Engineer: The target is the PDC sensor domain-containing protein from Oligoflexus sp.

Target sequence: MILQRLLPAFLWVMAILPFEARALDMTADQSKKLEVLIKQVNDWAKNPELVAAVRDYNSKGRASTQDMDQDKWATLTIMDPIVKDLRSNATAKFLQNKKSEVMSEGFVSGADGTKVGFLSKTSNWSHKGKPKHDEPMAGKTWIGQPEKDASTGLSQVQFALPILDAGQPIGSLVIGVAVNKL

Starting minibinder: NANDEFIEQIDRIMDSGASPQQKERMLRQAAQRFRRQHGPNAMNQEARQFLREAIKLVRRRMQQ

Folding the sequences together gives this model.
Amino acid sequence: MILQRLLPAFLWVMAILPFEARALDMTADQSKKLEVLIKQVNDWAKNPELVAAVRDYNSKGRASTQDMDQDKWATLTIMDPIVKDLRSNATAKFLQNKKSEVMSEGFVSGADGTKVGFLSKTSNWSHKGKPKHDEPMAGKTWIGQPEKDASTGLSQVQFALPILDAGQPIGSLVIGVAVNKL
Amino acid sequence: NANDEFIEQIDRIMDSGASPQQKERMLRQAAQRFRRQHGPNAMNQEARQFLREAIKLVRRRMQQ
């Protein structure tokens, strides 16, 4: 009797708190599909053309962005030549050719966290100091928490993979996933 | 891919010599045609973000 009443009350409290958190989380089926997707994208992160593009960027840089900082980056629009280039270069075309309908964003960063190429302009010029870049640079897969986009009401989860050159992390690949399409 | 073609269409509209007012109308009409052809929920998040950014830029230019 006492144990039954304590269990329902304890479960009710846990159901409210963890259930609200779990209601924002992915289902078990969605998590399984995400795991499969991460394995597929990991094959992209090993692609020799992608690895070579990141290696070349790390060693040579890019004259058009050598003086870029976050303040300048924040002023740029989708029509600025620098942004158009990063959205249409070889790395961006690689992402365009590989992406599926479940993928809501994608970007590649060099060792310093600055952008090599992307599907769409990122808010940050560099992700250095952020888990989505720093974890891959430590050779780790990073998976973010599902978040709702306030402007669309759609949930997204990001994951990030190391780009490895002979086992050495030289950059990061971030993919955003539309949770409702898993 | 229809969403990629739509993004390219937006890009062409923005690169055109049309006025900001004309560009906004062209963007709106392109979005309407996309929804008619592919359904109201076919536009993916990438395409929605790109359209939103284009409309914001056009509206800013109209106020200058």

Analyst: All the structures and binding outcomes discussed here are computed, and none is measured.

Engineer: How does Arg48Leu + Leu57Gln in the binder compare with the starting design?

Analyst: It is disfavored by the calculation. Both positions are in the binder's third helix, where Arg48 only grazes target Leu154 and Leu57 rests against target Thr77 and Met79. The candidate has no reliable placement on the target, so its new contacts are unknown. A polar glutamine may suit that largely nonpolar patch less well than leucine, though either substitution could be responsible.

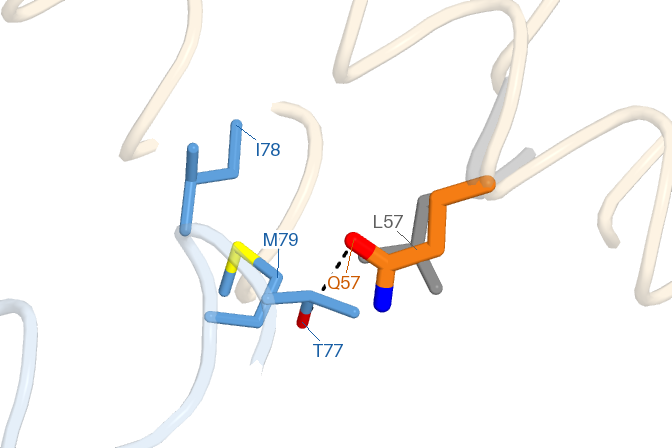
Binder Leu57Gln is shown with the old side chain in gray, the new one in orange, and target Thr77, Ile78 and Met79 in blue. Each close-up shows one of several predicted models, with close polar atoms joined by dashes; a bond that most other predictions lack is treated as absent in the text.

Engineer: What about Asp4Gln, in the binder's first helix?

Analyst: The calculation strongly favors it, and it becomes the baseline. Binder Asp4 forms a salt bridge with target Lys99. Glutamine instead hydrogen-bonds to that lysine and lies against both it and target Gln96. Its longer, neutral side chain seems to fit this spot well enough to outweigh the lost charge pair.

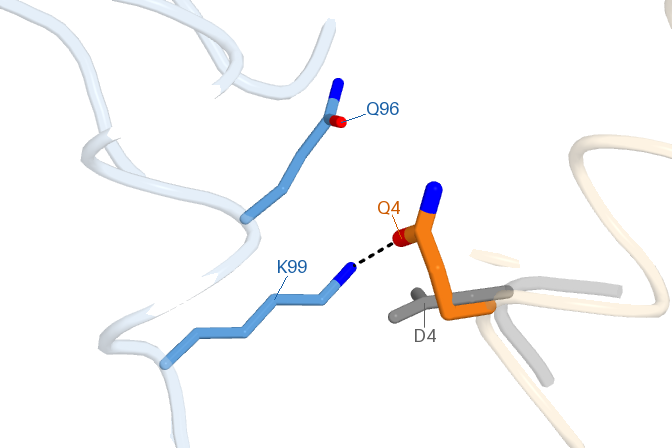
Binder Asp4Gln appears beside target Gln96 and Lys99.

Engineer: How does Glu53Ala + Leu57Phe fare?

Analyst: That pair is predicted to be very harmful. In the baseline's third helix, Glu53 leans on target Ile78, next to where binder Leu57 meets target Thr77 and Met79. No dependable bound arrangement emerges for the candidate. Alanine may leave a gap while the rigid phenylalanine ring crowds the patch, but the two effects cannot be separated.

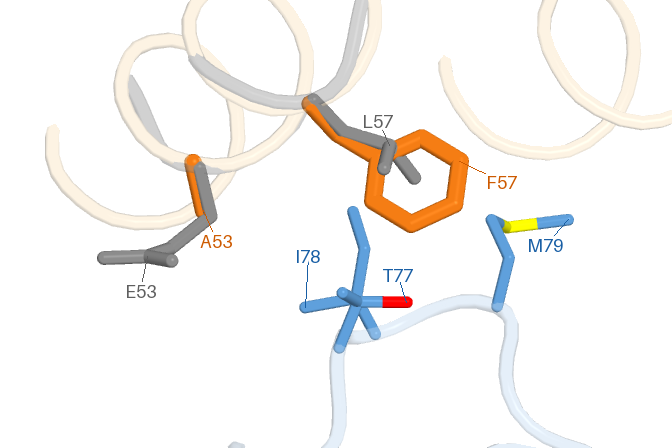
Binder Glu53Ala + Leu57Phe is overlaid on the earlier design's pose, with target Thr77, Ile78 and Met79.

Engineer: And Gln45Glu + Glu46Gln, also in the third helix?

Analyst: This candidate is disfavored. Binder Gln45 hydrogen-bonds to target Ser104 and also touches target Leu154 and Ala178. Glutamate keeps only the packing against Ser104 and brings a negative charge near target Asp149, a plausible source of repulsion. At binder position 46, glutamine exchanges a salt bridge to target Lys99 and packing against target Leu119 for a hydrogen bond to that leucine's backbone. Binder Gln4 also loses its hydrogen bond to Lys99, so no single cause is established.

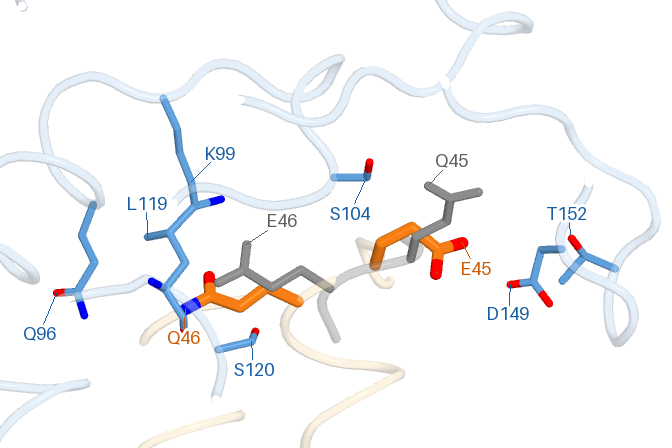
Binder Gln45Glu + Glu46Gln is drawn among target residues including Lys99, Ser104, Leu119 and Asp149.

Engineer: What happens with Phe50Trp + Leu57Ser?

Analyst: It is strongly disfavored by the calculation. Binder Phe50, in the third helix, sits against target Ile78 and Arg87. The candidate's position is too uncertain for its contacts to be read. Tryptophan may be too bulky there, and a small, polar serine may fail to cover target Thr77 and Met79 as leucine does.

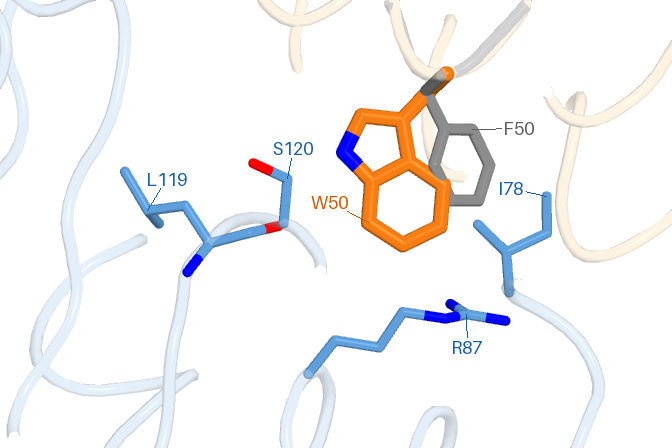
Binder Phe50Trp is superimposed on the earlier design's pose, near target Ile78, Arg87, Leu119 and Ser120.

Engineer: What does Gln4Asp + Gln45His do?

Analyst: The prediction is that it is very harmful, and the complex cannot be modelled with confidence. It undoes the favored substitution at binder position 4, which probably explains some of the loss. It also replaces the flexible amide that hydrogen-bonds to target Ser104 with a ring, though histidine's own effect is not isolated.

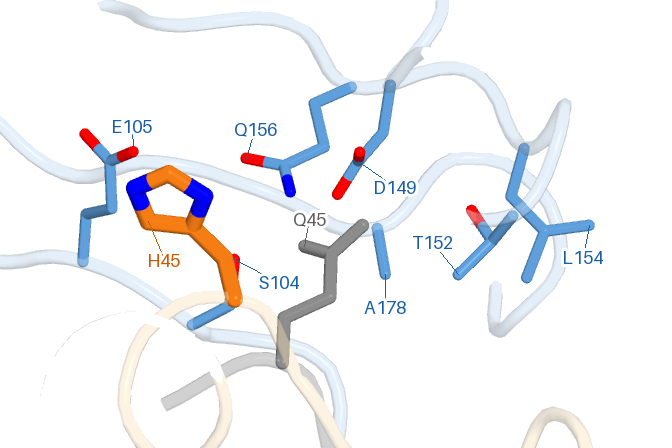
Binder Gln45His is shown with nearby target residues including Ser104, Leu154 and Ala178.

Engineer: How about Asp11Ser + Arg52Lys?

Analyst: The calculation strongly disfavors this pair too. Binder Asp11, in the first helix, makes a salt bridge with target Arg87, while binder Arg52, in the third, lies against target Ser151 and hydrogen-bonds to its backbone. The candidate yields no trustworthy contacts. Serine lacks aspartate's charge, and lysine lacks arginine's broad hydrogen-bonding head, so either change could matter.

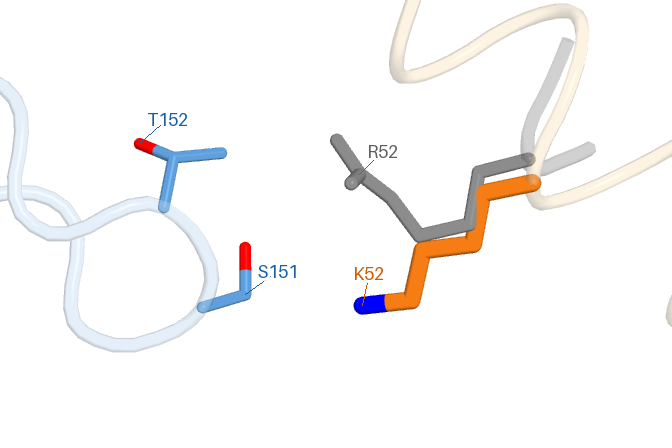
Binder Arg52Lys appears next to target Ser151 and Thr152.

Engineer: What is the result for Arg35Lys + Glu46Ile?

Analyst: It is predicted to be helpful, and both substitutions join Asp4Gln in the baseline. Binder position 35, in the second helix, has no lasting target contact with either side chain. Binder Ile46 gives up the salt bridge to target Lys99 but still nestles against that lysine and target Leu119, and adds target Ser104. The gain comes even though binder Gln4 loses its hydrogen bond to Lys99. Nonpolar packing at position 46 is the likeliest explanation, although neither substitution is tested alone.

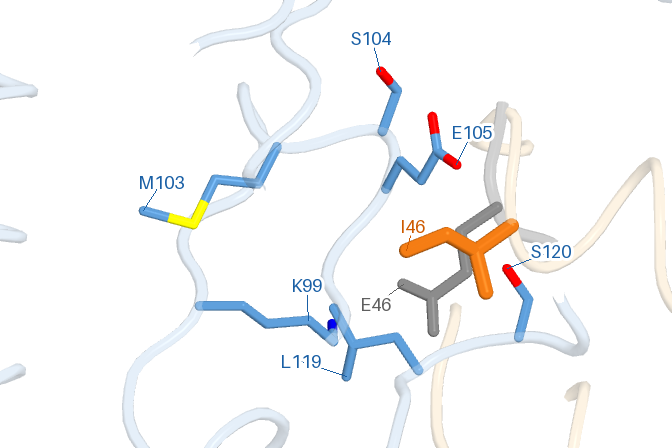
Binder Glu46Ile is drawn with target residues including Lys99, Ser104 and Leu119.

Engineer: And Arg48Ser by itself?

Analyst: It is predicted to be harmless but brings no gain, so the baseline keeps arginine. Neither side chain holds a contact with the target, which suggests that this third-helix position contributes little.

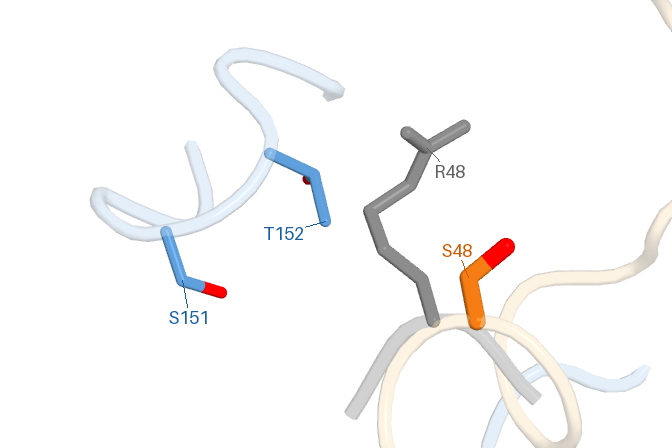
Binder Arg48Ser is shown with target Ser151 and Thr152.

Engineer: How does Phe50Tyr compare?

Analyst: Tyrosine is disfavored by the calculation. It keeps phenylalanine's packing against target Ile78 and Arg87 and adds a hydrogen bond to the arginine, so the contacts do not explain the loss. Fitting in the hydroxyl or stripping water from it may cost more than the bond returns.

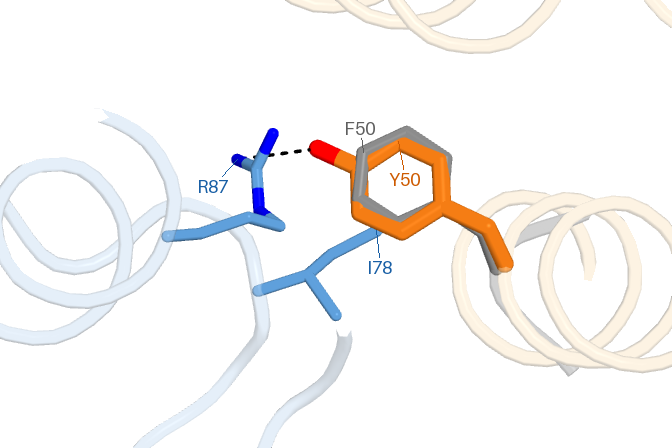
Binder Phe50Tyr appears alongside target Ile78 and Arg87.

Engineer: What about Gln4His?

Analyst: That substitution is predicted to be harmful. In this baseline, binder Gln4 touches target Gln96, and histidine does the same. The contacts offer no clear reason, though a flexible amide may adapt to the surface better than a ring.

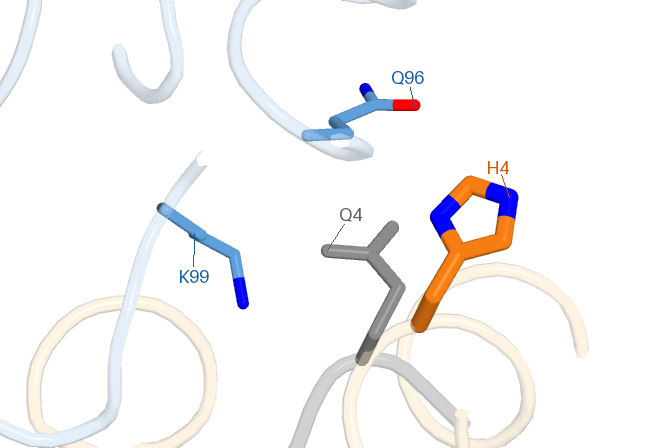
Binder Gln4His is drawn beside target Gln96 and Lys99.

Engineer: How does Arg28Gln + Asn44Asp fare?

Analyst: The calculation favors it, and both substitutions enter the baseline. Binder position 28, in the second helix, has no persistent target contact before or after. Binder Asn44, in a loop, has none either, but aspartate there forms a salt bridge with target Lys99. The lysine thus regains an acidic partner while binder Ile46 is retained. That plausibly drives the gain, though a contribution from Arg28Gln cannot be excluded.

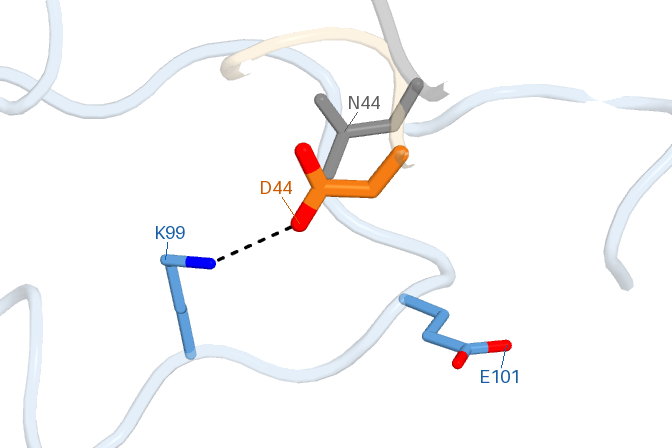
Binder Asn44Asp is shown near target Lys99 and Glu101.

Engineer: What comes of Gln45Pro + Leu57Ile?

Analyst: Together they are predicted to be neutral, and the baseline stays as it is. Binder Pro45 keeps glutamine's contact with target Ser104 and also reaches target Met103 and Lys181. Binder Ile57 stays on target Thr77 but trades target Met79 for Ile78. Proline is often tolerated at the start of a helix, and isoleucine preserves a branched nonpolar side chain. Both may be acceptable, or their effects may cancel.

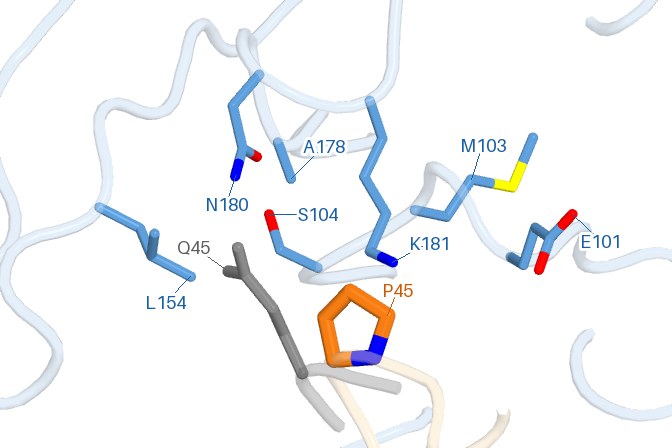
Binder Gln45Pro appears among target residues including Met103, Ser104 and Lys181.

Engineer: And Ala31Glu, in the second helix?

Analyst: It is disfavored. Neither residue engages the target consistently, so interface contacts do not account for the result. A larger, charged side chain might disturb the binder's own fold.

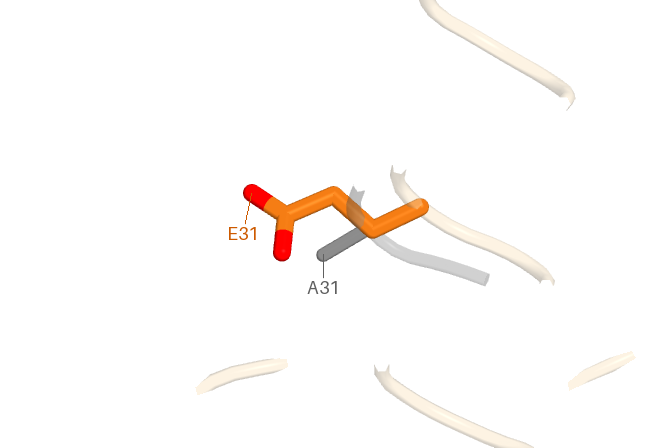
Binder Ala31Glu is shown with no target residue close enough to draw.

Engineer: What does Asn41Asp do?

Analyst: The calculation is indifferent to it, so it is not carried forward. This binder loop position only brushes target Lys181 as either residue. The added negative charge makes no salt bridge, which may be why little changes.

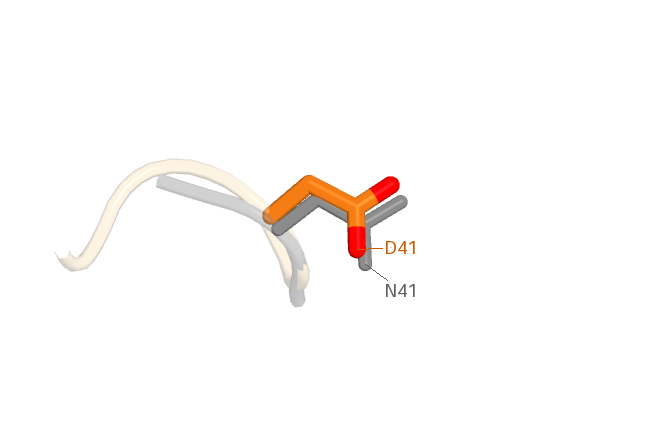
Binder Asn41Asp appears without target residues, none being within drawing range.

Engineer: How about Ala2Pro + Ile55Leu?

Analyst: The pair is predicted to be harmless, with no advantage, and the baseline is unchanged. These positions, in the binder's first and third helices, have no stable contact with the target in either version.

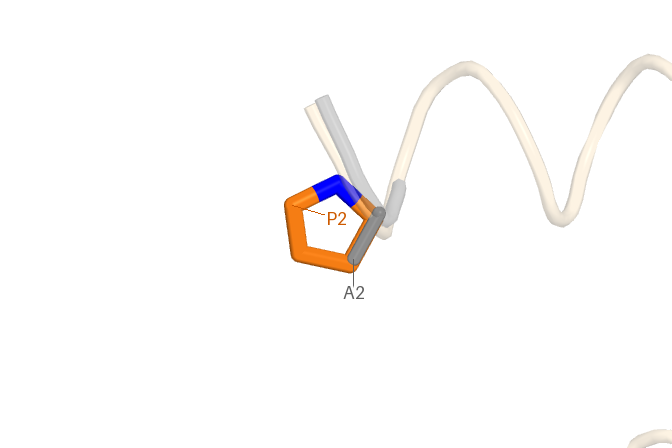
Binder Ala2Pro is drawn with no target residue near enough to include.

Engineer: Which design comes out best overall?

Analyst: The one carrying Asp4Gln + Arg28Gln + Arg35Lys + Asn44Asp + Glu46Ile. The calculation strongly favors it over the start, and its interface is predicted with confidence.

Its sequence is: NANQEFIEQIDRIMDSGASPQQKERMLQQAAQRFKRQHGPNAMDQIARQFLREAIKLVRRRMQQ

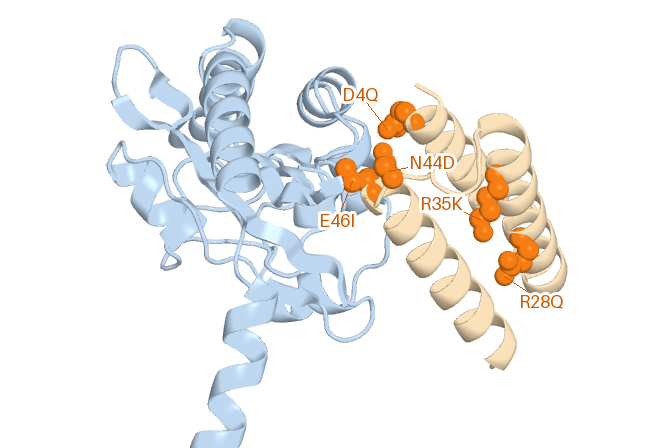
The whole final complex shows the target in pale blue, the binder in pale orange, and side chains that differ from the start as orange spheres.

Engineer: What does this target want from a binder?

Analyst: Around target Lys99, the predictions favor supplying charge and packing from separate positions. Binder Asp44 provides the salt bridge, while nonpolar Ile46 fits against target Lys99, Ser104 and Leu119, though each arrives with a second substitution. Glutamine is preferred over aspartate or histidine at binder position 4, against target Gln96. Binder position 45, on target Ser104, appears to accept glutamine or proline.

Along target Thr77, Ile78 and Met79, the favored design presents Phe50, Glu53, Leu57 and Met14 for packing. Phenylalanine is preferred at binder position 50, and position 57 seems to suit leucine or isoleucine. Binder Asp11 and Asp15 pair with target Arg87 and Lys84, respectively. The roles of binder Met14 and Asp15 rest on modelled contacts alone.

The predictions argue against tyrosine at binder position 50 and glutamate at 31. With less certainty, because the evidence comes from pairs, they also discourage tryptophan at 50, polar or aromatic residues at 57, glutamate or histidine at 45, glutamine at 46, and replacing binder Asp11, Arg52 or Glu53.